# Nanobody variants against a Streptomyces transcriptional regulator

The target is a transcriptional regulator from Streptomyces, possibly a single domain of it.

Target sequence: MPEAHETSVPHGVGVMMVPPWREGLVVAVLPDVYRDIVEIISDAPGPMQAKQIVPRIGLPTTTGKIEGTRGKLKRLVERGWLDEDTPGQFTLARQGPGRDRANSQ

Starting nanobody, numbered sequentially rather than by an antibody scheme: QVQLQESGGGLEQPGGSLRLSCATSGVSFFPSYMGWYRQAPGKQRELVATFYHSVKIEYADFVEGRFTISRDNAKNTVYLQMNGLRPEDTAVYYCHARTLDGSDDSYVEYWGQGTQVTVSS

In silico complex, binder last:
Amino acid sequence: MPEAHETSVPHGVGVMMVPPWREGLVVAVLPDVYRDIVEIISDAPGPMQAKQIVPRIGLPTTTGKIEGTRGKLKRLVERGWLDEDTPGQFTLARQGPGRDRANSQ
Amino acid sequence: QVQLQESGGGLEQPGGSLRLSCATSGVSFFPSYMGWYRQAPGKQRELVATFYHSVKIEYADFVEGRFTISRDNAKNTVYLQMNGLRPEDTAVYYCHARTLDGSDDSYVEYWGQGTQVTVSS
């Protein structure tokens, strides 16, 4: 069995459920729960915390659900959909889907 | 498991009013999507009104301000106040909820059995 069999070929679909943001992508490309999170933040008057988002996606405000939601939020930051300028507070990424909003300010 | 029970349907005359209720059981917290769809004979099921993201409301265009969705979180109940009823509102009205499954990654949809609303002259 050749050792080249151990070489993995990364696939965007199989490796990541949340695609990195790039110009031209709309929120509809996100998986349902991630799409809802971004839409909720997009409609918010200011930064949001995980505990504020949890009930908006129909989850009870327990420690485990807050931590799970925070994990999703951090993945969205990692993929360029959100910013976390202040720890625990999330906004649309200014170098991402929030570009038009930042330019019109 | 999660169950939705509609009530309040019936026969009305044009211009009349009905109030539909949908009680939820089997949940310990409120769904983020919950509302009303309708299906007339020979037609596809269509949105009437829904809460989404727990606090936002959407109405179908045909509602034209005649219906109002509301919620009593203490009773796990959603209401549809239907005023100015027209014959074209005749349909089975279904309660609908969408909630995250046990993995918190996927949505599961729940439907009630429906309640008949009939509007005749």

Every structure and outcome here is a computed prediction, and no affinity was measured.

## 1. Binder positions 32, 55 and 105

S32->F + V55->P + D105->Y scored below the starting design, which remained the template, or running best. In CDR3, Y105 lay against target Y34 and K72 but lacked the aspartate's salt bridge to K72. Binder F32 (CDR1) lost the serine's contact with target I57, binder P55 (CDR2) only grazed target R56, and the nanobody shifted. Ring packing may not have repaid these losses.

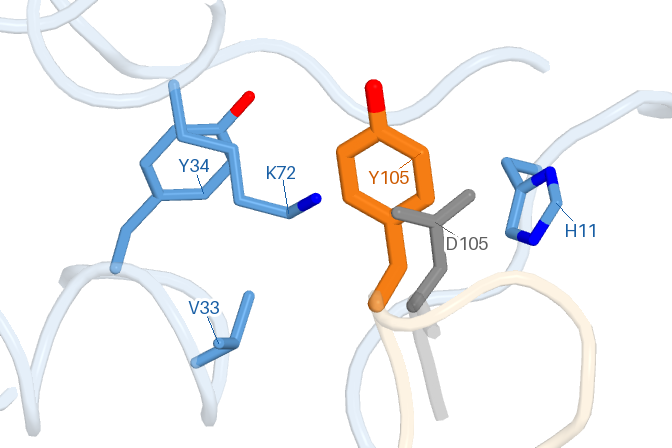
D105->Y near target V33, Y34 and K72, with the old binder laid onto the new pose (old side chain gray, new one orange, target residues blue). Throughout, dashed lines are the polar contacts of just the one model drawn; some don't hold up in repeat predictions, and the text doesn't count them.

## 2. Binder positions 30, 31 and 33

F30->E + P31->S + Y33->V in CDR1 gave a large predicted loss. No reliable binding mode emerged. Binder Y33 had packed and hydrogen-bonded against target D36, a bond valine's side chain cannot make. Binder F30 and P31 had only brushed target G58, though they may have shaped the loop.

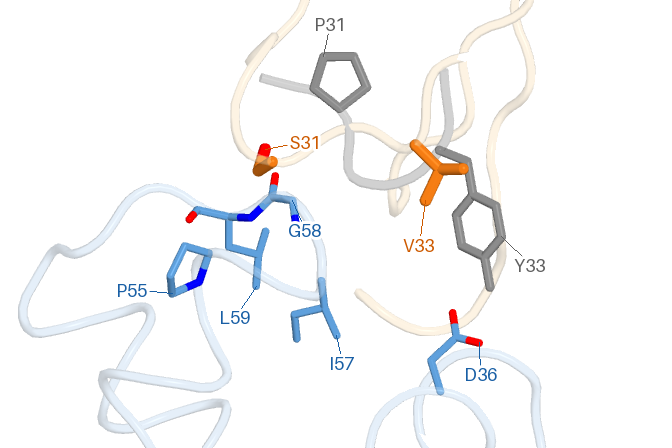
Y33->V and P31->S near target D36, I57 and G58, with the variant laid onto the earlier design's pose.

## 3. Binder positions 53 and 55

H53->Y + V55->R in CDR2 made a much poorer predicted binder. Y53 still lay across target D36, E39 and I40 and bonded to E39, but histidine's hydrogen bonds to D36 and R56 were gone. Binder R55 put a positive charge beside target R56, a likely source of repulsion, and binder S54 lost its bonds to the backbone of target P55 and R56.

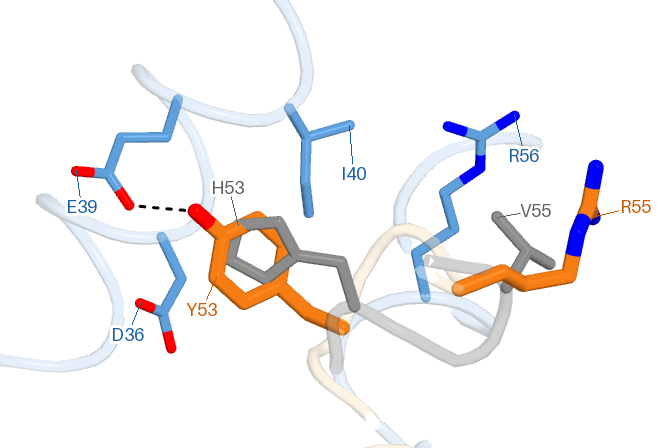
H53->Y and V55->R beside target D36, E39, I40 and R56.

## 4. Binder positions 29 and 55

F29->W + V55->A scored below the template. In CDR1, W29 covered the same target loop residues as phenylalanine, G58, L59 and P60, so its extra bulk reached nothing new. Binder A55 lost valine's contact with target R56, as did the backbone hydrogen bond from binder H53. This loosening of CDR2 may explain the result.

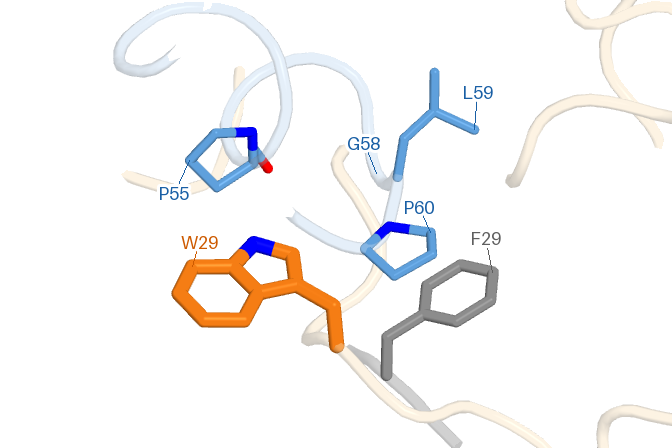
F29->W against target G58, L59 and P60.

## 5. Binder positions 29 and 107

F29->V + Y107->F was a better predicted binder and became the template. The smaller V29 still reached target G58, L59 and P60. In CDR3, F107 kept its packing with target D32, V33 and D36, gave up the hydroxyl bond to D36, and bonded to D32 through its backbone.

Binder R98 now formed a salt bridge with target D36, and binder D105 paired backbones with target V33. Meanwhile, binder Y33 lost its hold on D36, and binder H53 its backbone bond to target R56. Removing the hydroxyl may have freed D36 for a charged partner, but neither mutation was tested alone.

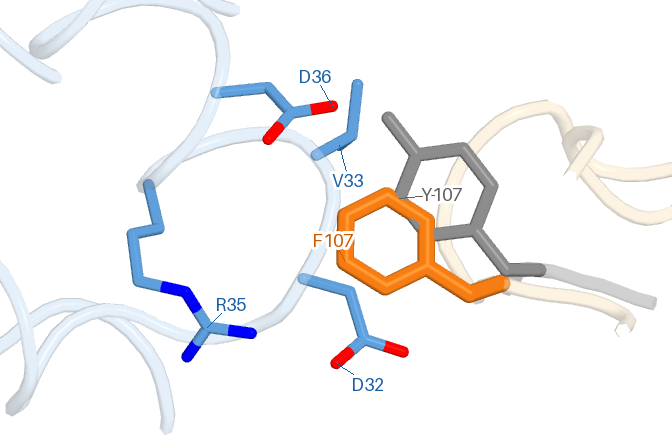
Y107->F beside target D32, V33, R35 and D36.

## 6. Binder positions 54, 100 and 104

S54->G + L100->Y + D104->S brought a predicted gain, and all three mutations joined the template. In CDR3, L100 had touched target V33, I57 and L59. Y100 lay against D32, V33, D36 and I57, hydrogen-bonding to D36 and to the backbone of D32 and V33. Tyrosine plausibly suited this mixed polar and greasy patch, although it was not isolated.

Binder G54 gave up a bond to the backbone of target P55, and binder S104 gave up the salt bridge to target K65. As the nanobody resettled, its S32 bonded to the backbone of target R56, and its F107 left target V33 and D36.

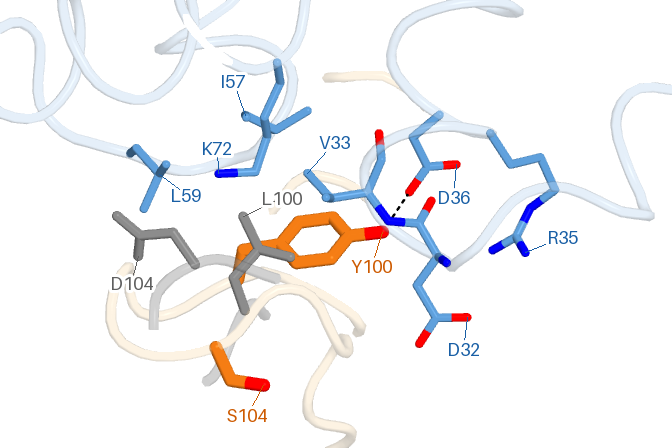
L100->Y and D104->S near target D32, V33, D36, I57 and L59.

## 7. Binder positions 33, 52 and 53

Y33->H + Y52->P + H53->K scored far below the template. The complex could not be modelled with confidence. Binder H53 had bonded to target E39 and rested on I40, while both tyrosines had been marginal contacts. Lysine might seem suited to this acidic helix, but losing the histidine ring or constraining CDR2 with proline could have outweighed any attraction.

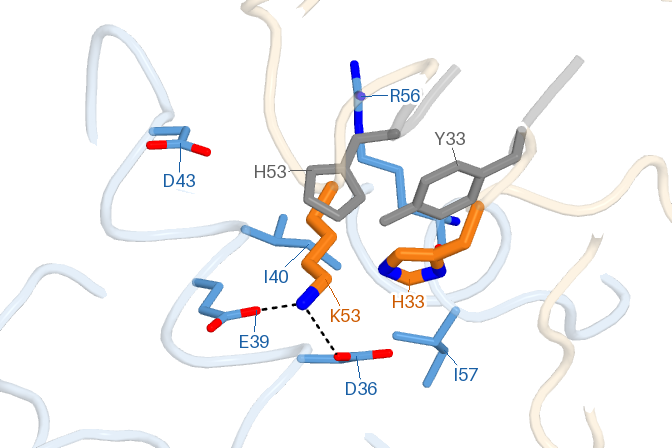
H53->K and Y33->H near target D36, E39, I40 and D43.

## 8. Binder positions 100, 106 and 107

With Y100->V + S106->L + F107->W, the predicted loss was large. V100 touched target V33, I57 and L59, as the original leucine had, but made none of tyrosine's hydrogen bonds. Binder W107 reached target D36 but lost the backbone bond to D32, and L106 remained peripheral. Binder D105 also let go of target V33, suggesting a weakened CDR3 anchor.

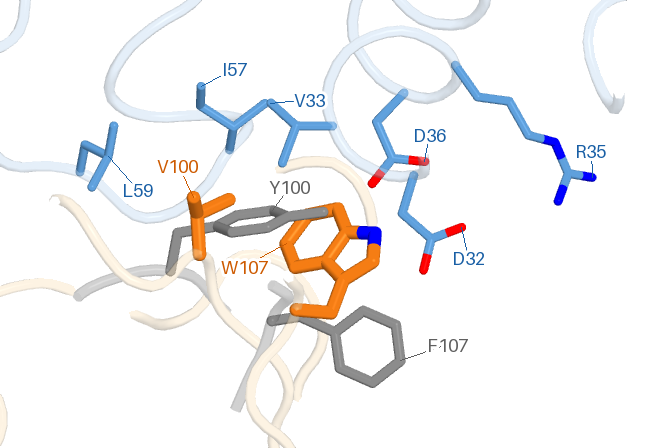
Y100->V and F107->W near target D32, V33, D36, I57 and L59.

## 9. Binder positions 101 and 107

D101->N + F107->W was a far poorer predicted binder. N101 made no lasting contact, where aspartate had skimmed target L59. W107 spread over target D32, V33, D36 and I57 and bonded to D36. The nanobody moved, and its Y100 lost the bonds to the backbone of target D32 and V33. The larger ring probably competed for the tyrosine's site.

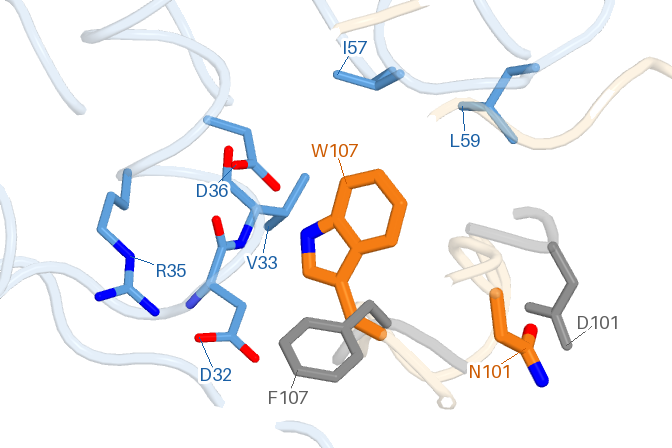
F107->W and D101->N near target D32, V33, D36, I57 and L59.

## 10. Binder positions 56, 99 and 105

K56->H + T99->N + D105->V fell well below the template. In CDR2, H56 lost lysine's bond to the backbone of target D43. Binder V105 kept the backbone pairing with target V33 and touched M16, but could not form the salt bridge to K72. Binder N99 gained a bond to the backbone of target G58, apparently too little compensation, as the nanobody shifted and its Y100 and F107 lost their bonds to target D32.

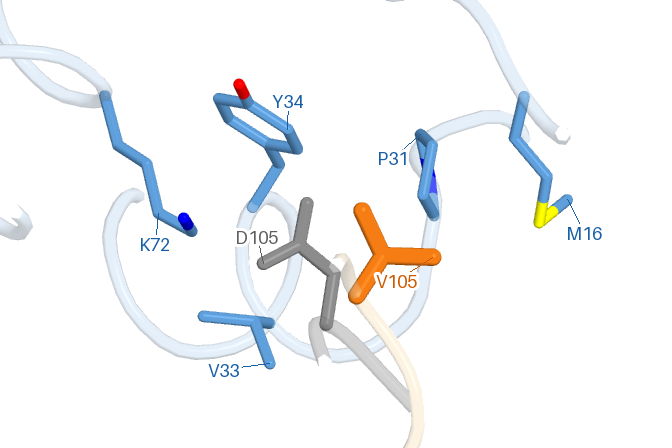
D105->V near target M16, V33, Y34 and K72.

## 11. Binder positions 32 and 53

S32->P + H53->F produced a large predicted loss. Binder P32 touched target R56, I57 and G58, and binder F53 touched target D36, E39, I40 and R56. Neither kept its predecessor's hydrogen bond, serine's to the R56 backbone or histidine's to E39. Binder Y33 regained target D36, but broader contact seemed a poor substitute for those bonds.

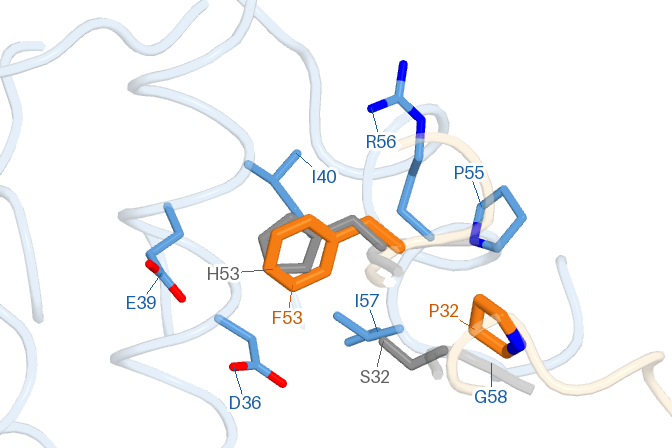
H53->F and S32->P near target E39, I40, R56 and I57.

## 12. Binder positions 100, 102 and 107

Y100->N + G102->Y + F107->L scored far below the template. N100 touched target V33 and L59 and bonded to the I57 backbone, abandoning D32 and D36. Although polar, it probably lacked tyrosine's reach. Binder Y102 added a backbone bond to target K65, but L107 kept only its packing with target D32, and binder D105 lost its backbone pairing with target V33.

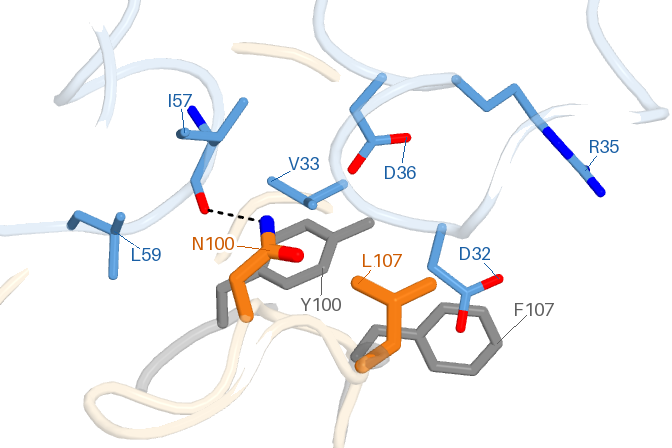
Y100->N and F107->L near target D32, V33, D36, I57 and L59.

## 13. Binder positions 30 and 105

F30->Y + D105->E made a much poorer predicted binder. Y30 stayed at the fringe, near target P55 and G58. E105 touched target M16, V33 and K72, yet lost both the salt bridge to K72 and the backbone pairing with V33. The binding position shifted, and binder S32 lost its bond to target R56. Charge was conserved, so side-chain length may have mattered.

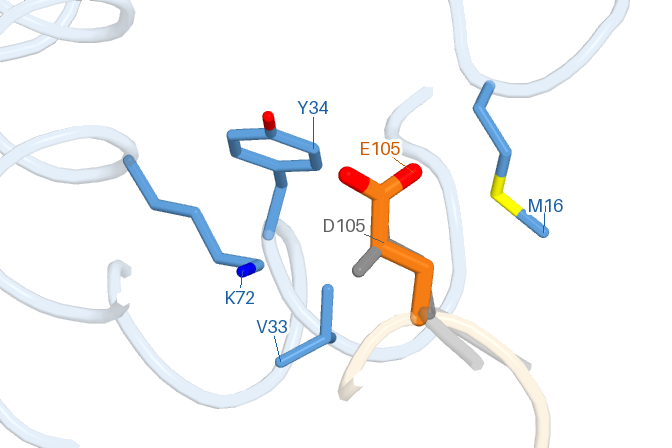
D105->E near target M16, V33, Y34 and K72.

## 14. Binder positions 33, 55 and 102

Y33->F + V55->P + G102->Q was a predicted loss. Unlike glycine, Q102 reached well into the target, touching L59, K65 and G68 and bonding to T69 and the K65 backbone. Binder F33 remained marginal, and binder P55 left target R56. Binder S32 and Y100 lost their bonds to the backbone of target R56 and D32, respectively, which may have outweighed the new contacts.

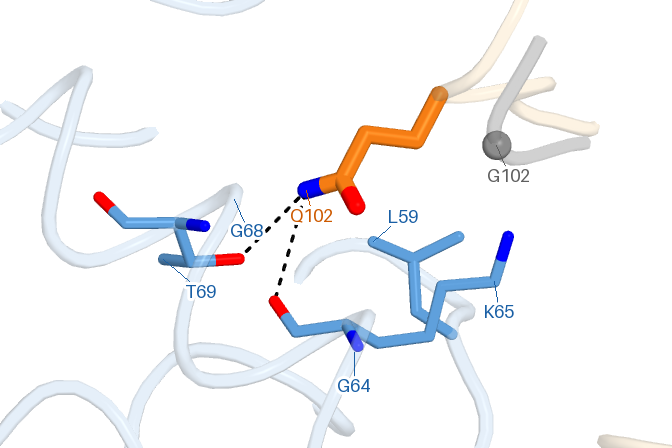
G102->Q among target L59, K65, G68 and T69.

## 15. Binder positions 99, 102 and 105

T99->V + G102->L + D105->Y ranked far below the template. No dependable arrangement of the complex was found. Binder T99 and G102 had hardly met the target, whereas D105 had engaged target V33 and K72. Removing its charge, or the flexibility of glycine in CDR3, could have contributed.

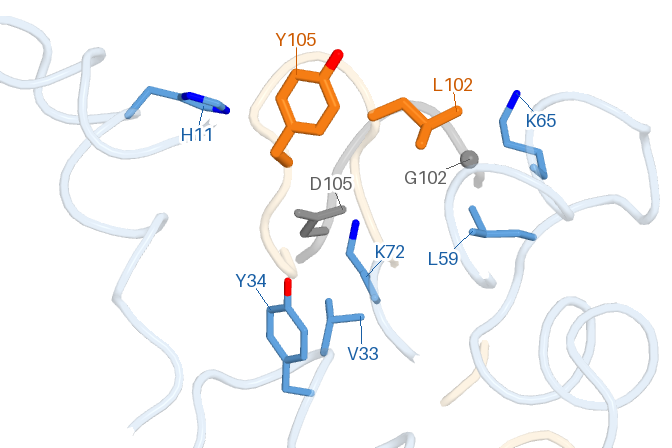
D105->Y and G102->L near target V33, L59, K65 and K72.

## 16. Binder positions 30 and 53

F30->Y + H53->F led to a large predicted loss. Y30 only grazed target G58. F53 covered target D36, E39 and I40 but could not hydrogen-bond to E39. The nanobody moved, gaining bonds from its Y33 to target D36 and its S103 to target K65, while its S32 and V55 released target R56. A nonpolar ring likely suited this acidic surface poorly, though Y30 was also present in another large loss.

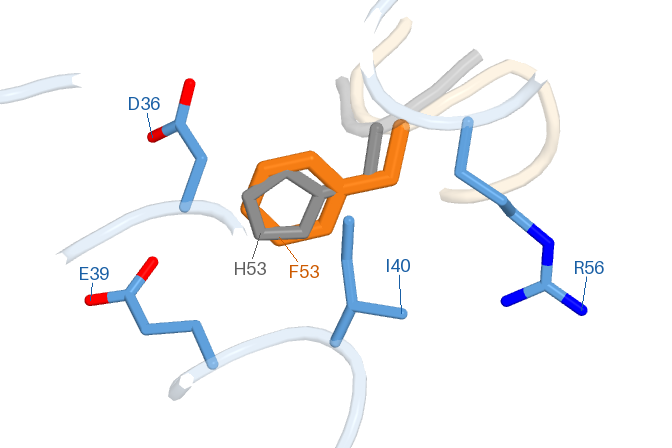
H53->F near target D36, E39, I40 and R56, with the old binder laid onto the new pose.

## 17. Binder positions 98, 100 and 106

R98->P + Y100->I + S106->N was a far poorer predicted binder. Its placement on the target was too uncertain to interpret. Binder R98 had formed a salt bridge with target D36, despite lying near the positive R35, and binder Y100 had bonded to D36 too. Neither new side chain could do so, a plausible cause. Binder S106 had been peripheral.

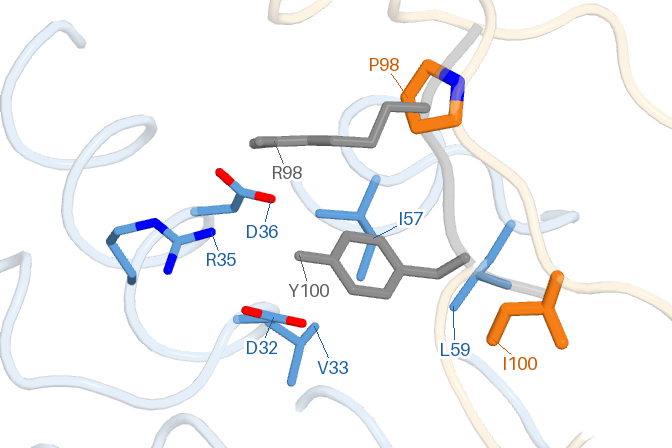
Y100->I and R98->P near target D32, V33, R35 and D36, with the variant laid onto the earlier design's pose.

## The resulting design

The best design was variant 6, carrying F29->V + S54->G + L100->Y + D104->S + Y107->F. It scored above the start, and its interface was confidently predicted.

Final sequence: QVQLQESGGGLEQPGGSLRLSCATSGVSVFPSYMGWYRQAPGKQRELVATFYHGVKIEYADFVEGRFTISRDNAKNTVYLQMNGLRPEDTAVYYCHARTYDGSSDSFVEYWGQGTQVTVSS

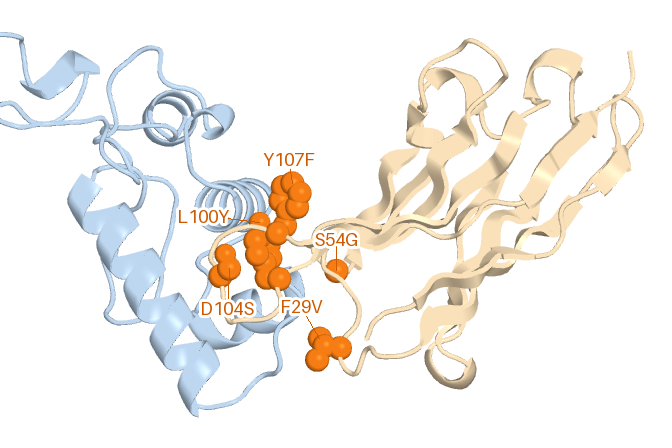
The whole final complex, with the target pale blue, the binder pale orange and side chains that differ from the start as orange spheres.

## What this target wants

The predictions favored a CDR3 anchored on the target helix around D32, V33 and D36. On the binder, that meant tyrosine at 100 for packing and hydrogen bonds, arginine at 98 facing target D36, aspartate at 105 reaching target K72, and phenylalanine at 107 beside target D32.

Elsewhere on the binder, they favored histidine at 53 against target E39 and I40, lysine at 56 by target D43, and serine at 32 and valine at 55 against target R56. Valine at 29 sufficed for the target's G58 to P60 loop, and the bonds made by binder S54 and D104 appeared dispensable.

The predictions disfavored replacing binder H53, V55 or D105, even with glutamate at 105. They also disfavored shortening Y100, tryptophan at 107 beside it, and a positive charge at 55 facing target R56. Added contact repeatedly failed to compensate when existing hydrogen bonds were lost. Every variant combined mutations, so these preferences for single positions remain inferences.